Client: Which surface of the target does this binder cover? The target is a DUF4019 domain-containing protein from Novosphingobium, and the design is a 74-residue minibinder.

Target: MLAGCGVKESIEDASAQVDQFHAALDAGDWQAVWKRADPELRKATRREQFGRLLKAVHRKLGNVQSSRQVGWNANATTGGSFVTLTMQTTFEKGVGTEQFVYRKGDGGKLMLVGYDIQSQDMMLN

Starting design: MEKVKYRLAYRDEDKNLIVILDVEEDENGDPLWYSIIVIREKDGSFDANGFISLESAKSYAKEKGIPFEKIELD

Computed backbone of the complex, before any changes:
Amino acid sequence: MLAGCGVKESIEDASAQVDQFHAALDAGDWQAVWKRADPELRKATRREQFGRLLKAVHRKLGNVQSSRQVGWNANATTGGSFVTLTMQTTFEKGVGTEQFVYRKGDGGKLMLVGYDIQSQDMMLN
Amino acid sequence: MEKVKYRLAYRDEDKNLIVILDVEEDENGDPLWYSIIVIREKDGSFDANGFISLESAKSYAKEKGIPFEKIELD
Repeated sequence: MLAGCGVKESIEDASAQVDQFHAALDAGDWQAVWKRADPELRKATRREQFGRLLKAVHRKLGNVQSSRQVGWNANATTGGSFVTLTMQTTFEKGVGTEQFVYRKGDGGKLMLVGYDIQSQDMMLN
Repeated sequence: MEKVKYRLAYRDEDKNLIVILDVEEDENGDPLWYSIIVIREKDGSFDANGFISLESAKSYAKEKGIPFEKIELD
């Protein structure tokens, strides 16, 4: 019961983090995204591969025009608390479905642990 | 959350779960989110999911063995 009361706040916090991610992406500042990410992202992903992905997204799709949530998940166990947002995002040069995974860290701050994008336009551009 | 129209909650005594099914509406009265929240009574751990369509929520409930027929959404 009590755990469910915070879910909407966590989704709102994750949405704010997505906005910051998109601003950094549009600025070409993938390094800021990397530095602020949860250590689990850095354990699971090579820095160079992460940088190449974000640079490719920006180059091939351009700036973000709009983004809409099409699904969410929040879960909490003794192993941690996670929020996942699924976003349908329109860019200058195409569309993509993005998935953002955040983990709740110290003080309740959400930190990025995963990013994925599916876009046919990215493959063609 | 002044846009929530329904909340249906029940206890699954066989699995010791509390299941909450919510519908959140936008400003026009149209459904915005169909939420399925499963809470384990033993320790309060949970898994909550939001879907933009009723069909997606029903499909998820069926996959997880959640009796969706307890939701009245007409």

Consultant: It covers the target's strand from Gln69 to Thr77 and a neighbouring helix carrying Ala3, Val7 and Lys8. The binder's fourth strand pairs with that strand through backbone hydrogen bonds. All structures and binding outcomes here are computed estimates of the interface, untested by experiment. Each step modifies the incumbent, the best design so far.

Client: The first step makes Ser45→Phe, Phe46→Met and Asn49→Gln in that fourth strand. On the target, Ser45 touches Thr77, Phe46 covers Ala3, Val7 and Ala74 through Ala76, and Asn49 hydrogen-bonds to Asn73. What happens?

Consultant: Predicted affinity decreases sharply. Phe45 and Gln49 keep the old partners, but Met46 packs only against target Val7 and Asn75. Losing the broad ring may matter, though the substitutions cannot be separated.

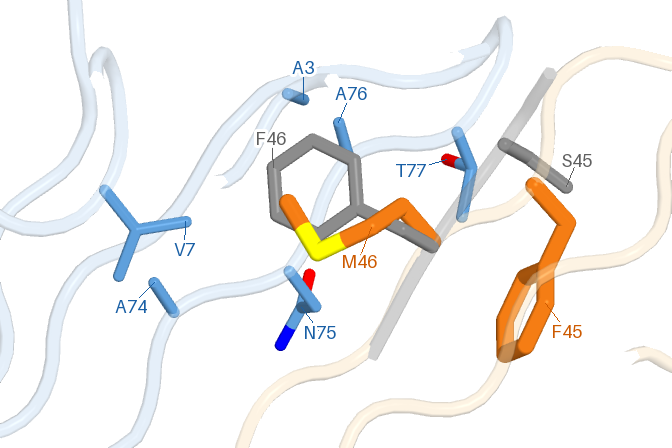
Phe46→Met and Ser45→Phe near target Val7, Asn75 and Thr77, with old side chains gray, new ones orange and target residues blue. The close-ups each come from a single predicted structure, whose polar contacts are dashed; the discussion ignores those that don't recur across predictions.

Client: What about Glu24→Ile, Phe46→His and Asn49→Lys? Glu24, in the second strand, forms a salt bridge with target Lys8, while the other two hold the target's strand.

Consultant: The design is predicted to bind far worse, and no reliable bound arrangement emerges. Disturbing a charge pair, hydrophobic packing and a hydrogen bond together is probably too much.

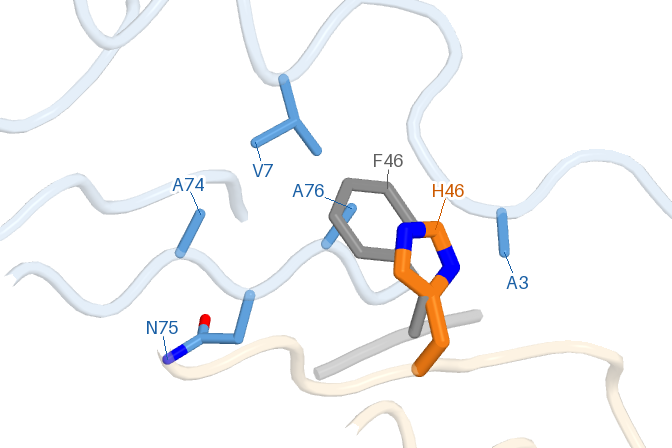
Phe46→His beside target Ala3, Val7 and Ala74 through Ala76.

Client: Next come Met1→Asp and Asp14→Glu in loops, with Ile37→Met in the third strand. Met1 grazes target Lys8, and the others make no lasting contact.

Consultant: Computed binding goes up, making this the incumbent. Of the new residues only Met37 touches the target, at Gly4. Its longer, flexible side chain plausibly reaches the helix where isoleucine cannot, but its contribution is not isolated.

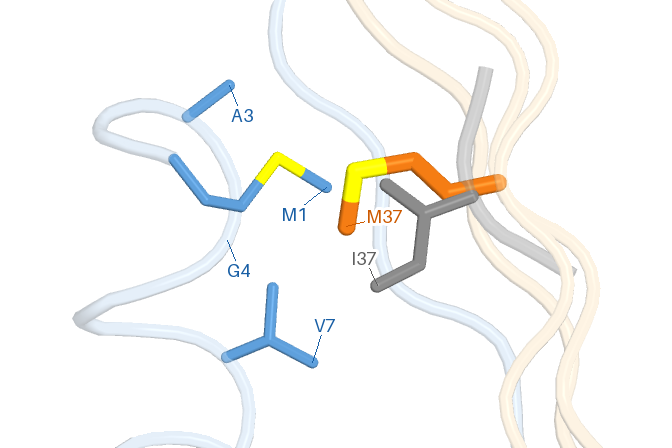
Ile37→Met facing target Ala3, Gly4 and Val7.

Client: And Phe46→Tyr alone, where the ring spans the target's helix and strand?

Consultant: Predicted affinity is essentially unchanged, so phenylalanine stays. Tyr46 keeps the same packing and the backbone bond to target Ala76, while Met37 also reaches target Ala3. The ring seems to do the work, with the hydroxyl adding little.

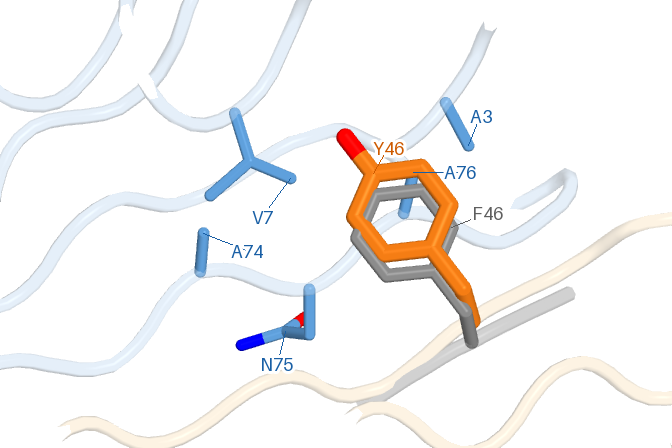
Phe46→Tyr among target Ala3, Val7 and Asn75.

Client: How does Arg7→Lys fare? The binder's Arg7, in its first strand, has no regular partner on the target.

Consultant: Computed binding holds about level, and the incumbent keeps arginine. Lysine finds no partner either, so exchanging positive residues here probably goes unnoticed by the interface.

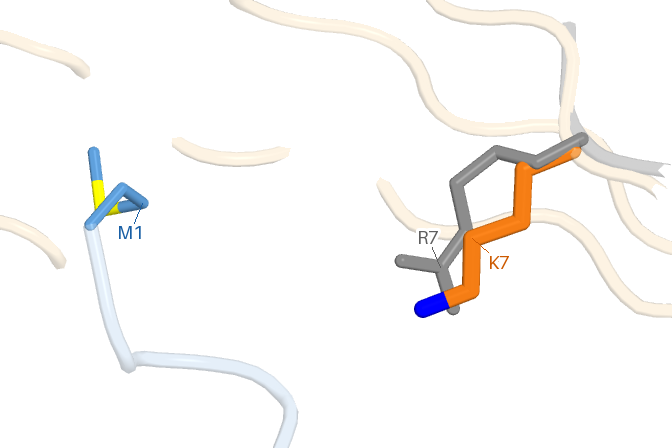
Arg7→Lys shown with target Met1.

Client: Consider Trp33→Tyr, Asp47→Ser and Ile52→Tyr. Third-strand Trp33 lies across target Gln69 through Trp72, Asp47 hydrogen-bonds to target Asn73 and touches Asn75, and loop residue Ile52 meets target Val70.

Consultant: Computed binding goes down steeply. Tyr33 touches only target Trp72, and Ser47 keeps the hydrogen bond but loses Asn75. Tyr52 now covers the stretch that tryptophan did and bonds to target Gln69, apparently without making up for the losses.

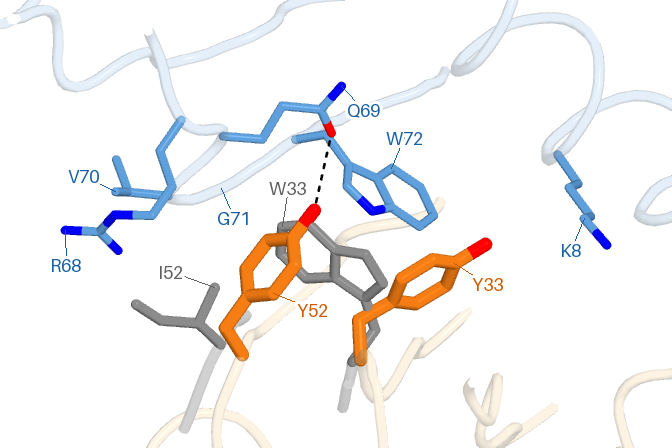
Ile52→Tyr and Trp33→Tyr along target Gln69 through Trp72.

Client: What of Phe46→Lys, Asp47→Ala and Ile52→Met? Their target partners include Val7, Asn73 and Val70, respectively.

Consultant: Predicted affinity decreases greatly, and the binder cannot be placed with confidence. A charge on a hydrophobic patch and a deleted hydrogen-bonding group are both plausible causes.

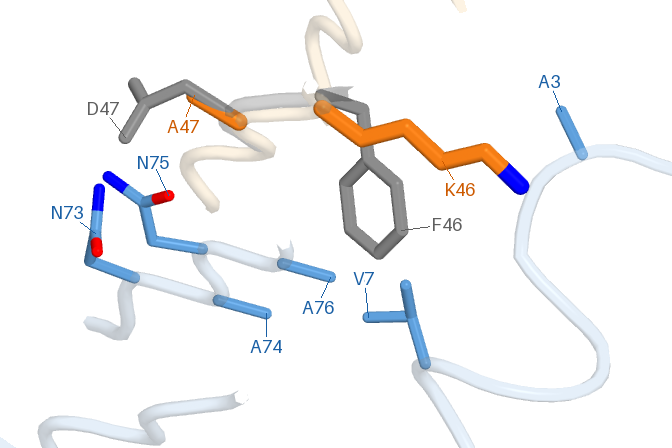
Phe46→Lys and Asp47→Ala near target Val7, Asn73 and Asn75.

Client: Another step combines Lys3→Asp, Glu24→Asp and Phe46→Glu. The binder's Lys3 is outside the interface, Glu24 pairs with target Lys8, and Phe46 covers the patch around target Val7.

Consultant: This one is predicted to bind worse. Asp3 only brushes Lys8, and the shorter Asp24 loses the salt bridge. Glu46 gives up the ring's packing, although it hydrogen-bonds to the backbone of target Ala3, and Asp47 now bonds to target Asn75. Those polar gains seem a poor trade.

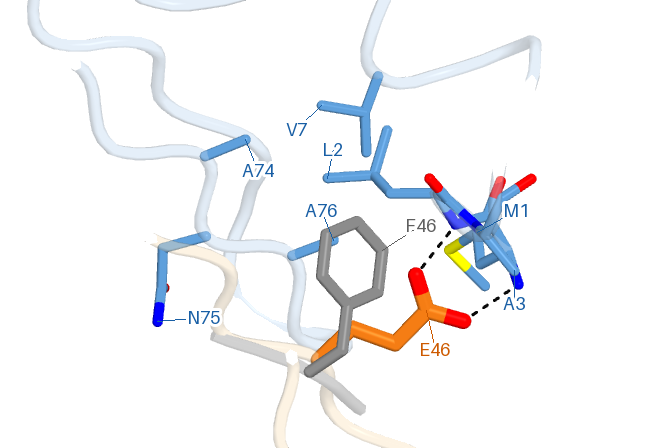
Phe46→Glu beside target Ala3, Val7 and Ala76.

Client: How about Met37→Gln, Asn49→Ser and Ile52→Val? These rest against target Gly4, Asn73 and Val70, in that order.

Consultant: Computed binding goes down. Gln37 merely skims the helix, Ser49 bonds to Asn73 without packing against it, and Val52 still meets Val70. Thinner packing is a likely explanation.

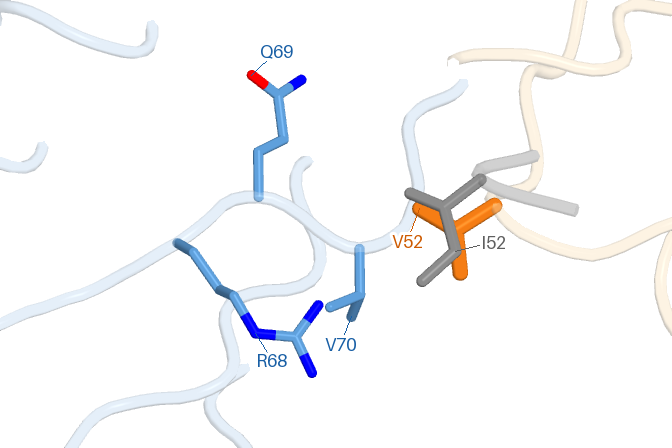
Ile52→Val next to target Arg68, Gln69 and Val70.

Client: What does Glu24→Ala do by itself, given that glutamate's pairing with target Lys8?

Consultant: Predicted affinity decreases. Ala24 has neither the reach nor the charge to engage the lysine, and loses contact. As a lone substitution, it is good evidence that the salt bridge contributes.

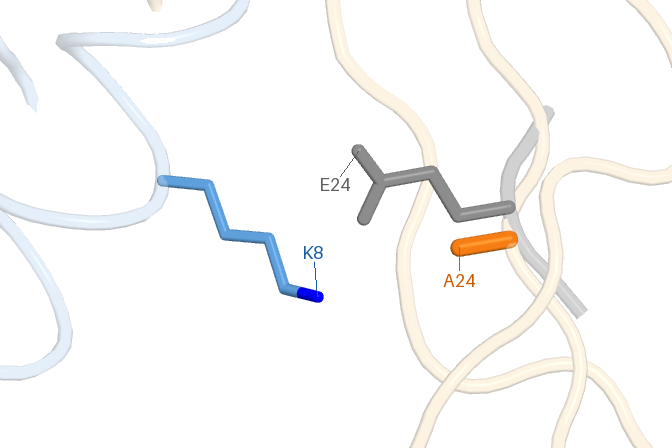
Glu24→Ala opposite target Lys8.

Client: Now Val4→Ile, Met37→Gly and Gly50→Asn. The binder's Val4 has no stable contact, Met37 touches target Gly4, and Gly50 shares a backbone hydrogen bond with target Trp72.

Consultant: The result is predicted to bind much worse, with no dependable complex to inspect. A side chain at position 50 might crowd the paired strands, while glycine at 37 removes packing and could weaken the binder's sheet.

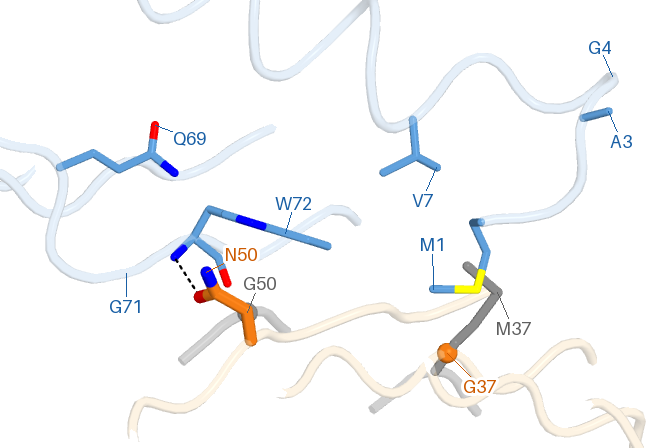
Gly50→Asn and Met37→Gly with target Gly4, Val7, Gly71 and Trp72.

Client: And Glu2→Trp, Arg7→Phe and Trp33→Val? Glu2 grazes target Lys8, Arg7 has no partner, and Trp33 covers target Gln69 through Trp72.

Consultant: There is a large decrease in predicted affinity. Trp2 and Phe7 gain no contacts, and Val33 hardly reaches Trp72. Binder Met37 and Phe46 also lose target Gly4 and Ala3, respectively. Valine probably cannot replace a wide, flat ring over the strand, though the other substitutions may contribute.

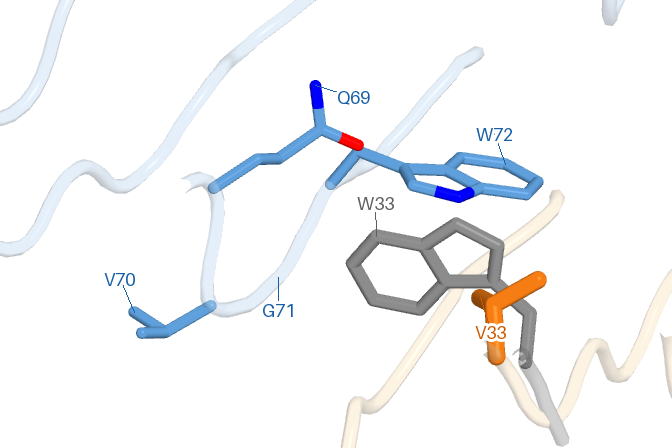
Trp33→Val over target Gln69, Val70, Gly71 and Trp72.

Client: What about just Asn49→Arg? The asparagine both packs against and hydrogen-bonds to target Asn73.

Consultant: Computed binding goes down. Arg49 retains the packing but loses the bond, suggesting that a short amide suits this partner better than a long, charged side chain.

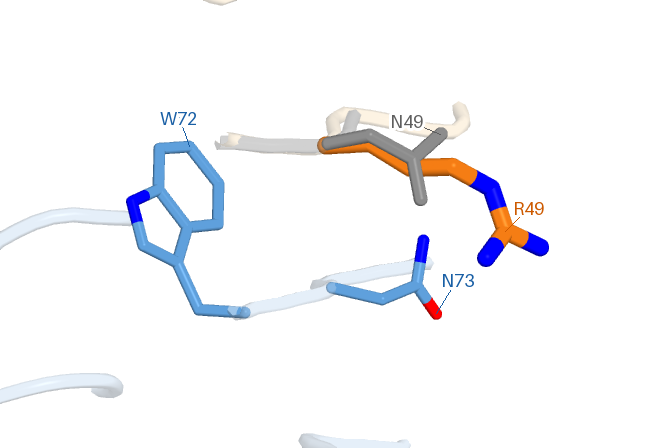
Asn49→Arg beside target Trp72 and Asn73.

Client: Then comes Leu32→Arg in the third strand, where leucine makes no consistent contact.

Consultant: Predicted affinity increases, and Arg32 joins the incumbent. It hydrogen-bonds to the backbone of target Gln69, probably securing that end of the interface. This appears to outweigh both the nearby positive charge of target Arg68 and Phe46 losing target Ala3.

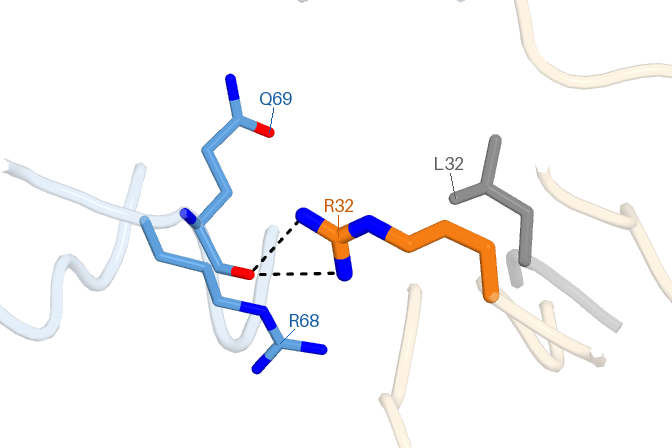
Leu32→Arg near target Arg68 and Gln69.

Client: What follows from Asp1→Ser, Glu2→Thr and Lys3→Arg at the binder's amino terminus? None holds a steady contact in the incumbent.

Consultant: The design is predicted to bind better, so all three are carried forward. Thr2 just brushes target Lys8 and the others remain unengaged, so the contacts do not explain the gain.

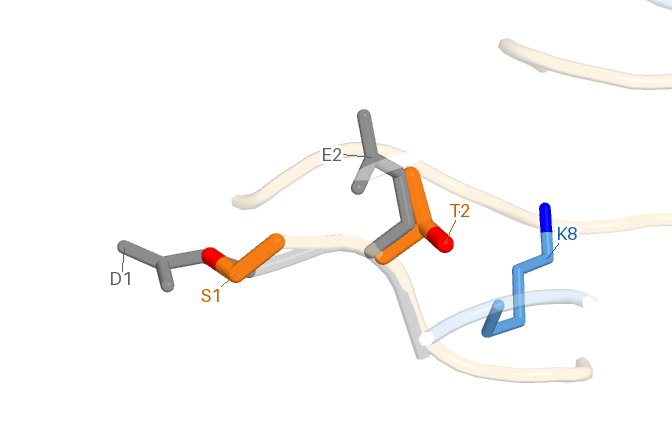
Glu2→Thr and Asp1→Ser with target Lys8.

Client: Take Ile39→Thr, Ser45→Gly and Asp47→Ser. On the target, third-strand Ile39 meets Ala3, Ser45 meets Thr77, and Asp47 engages Asn73 and Asn75.

Consultant: Computed binding goes down markedly. All three replacements make only glancing contact, and position 47 loses its hydrogen bond. Serine keeps that bond in an earlier step, so the combination may be loosening this region, perhaps through glycine's flexibility.

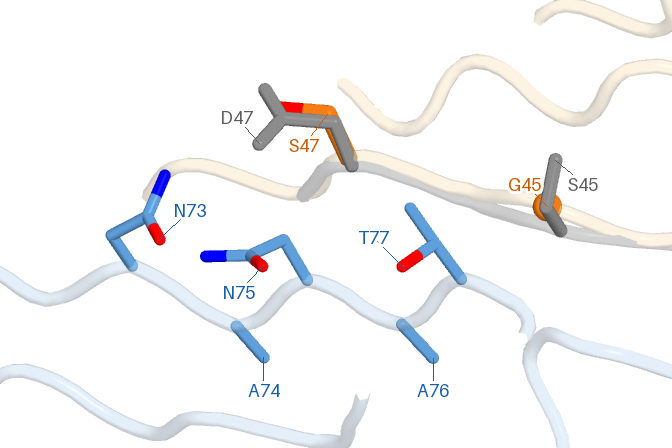
Asp47→Ser and Ser45→Gly along target Asn73 through Thr77.

Client: And Glu24→Thr, Arg32→Phe and Asn49→Ala? The present residues make polar links to target Lys8, Gln69 and Asn73, respectively.

Consultant: That variant is predicted to bind far worse. Thr24 and Phe32 lose contact, Ala49 only packs against Asn73, and binder Asp47 also loses its bond to that residue. The loss of these polar links probably adds up.

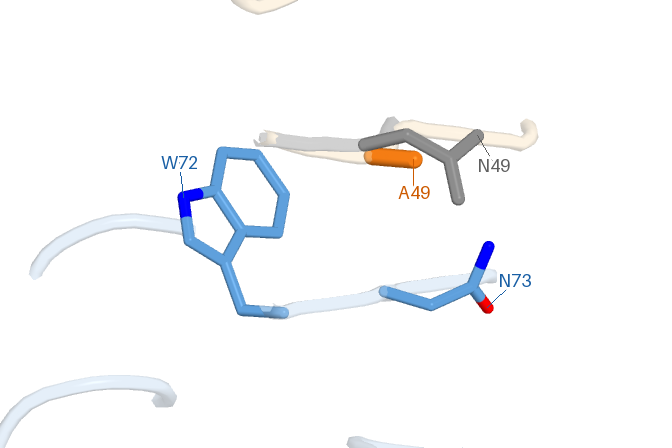
Asn49→Ala next to target Trp72 and Asn73.

Client: Which design is best overall?

Consultant: The incumbent carrying Met1→Ser, Glu2→Thr, Lys3→Arg, Asp14→Glu, Leu32→Arg and Ile37→Met. It is predicted to bind far better than the starting design, with a confidently modelled interface.

Final design: STRVKYRLAYRDEEKNLIVILDVEEDENGDPRWYSIMVIREKDGSFDANGFISLESAKSYAKEKGIPFEKIELD

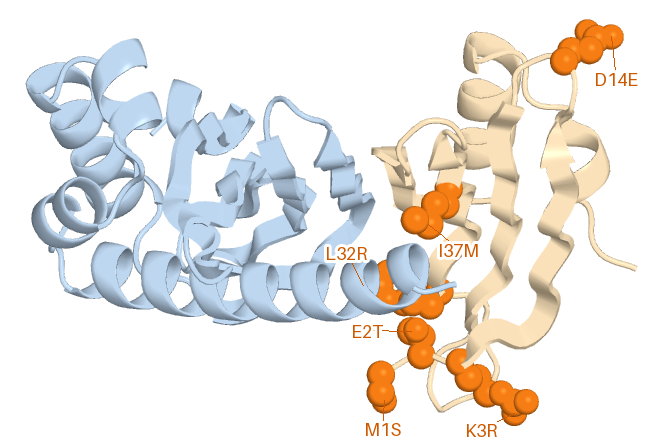
The whole final complex, with the target pale blue, the binder pale orange and side chains that differ from the start as orange spheres.

Client: So what does this target want from a binder?

Consultant: The predictions favor a paired strand, with the backbones of binder Phe46, Ala48 and Gly50 bonded to target Ala76, Ala74 and Trp72. Around it they favor broad rings: tryptophan at 33, and phenylalanine or tyrosine at 46. Hydrophobic Met37 and Ile39 cover the target's helix and Ile52 meets target Val70, though the evidence for these and Trp33 comes from combined substitutions.

Single substitutions support the polar choices: glutamate at 24 to reach target Lys8, asparagine at 49 for target Asn73, and arginine at 32 for the backbone of target Gln69. Binder Asp47 also bonds to Asn73 and seems worth keeping. The predictions argue against shrinking position 33, putting a charge at 46, shortening 24 or stripping the hydrogen bonds to Asn73, and more tentatively against introducing glycine into the strands or a side chain at 50.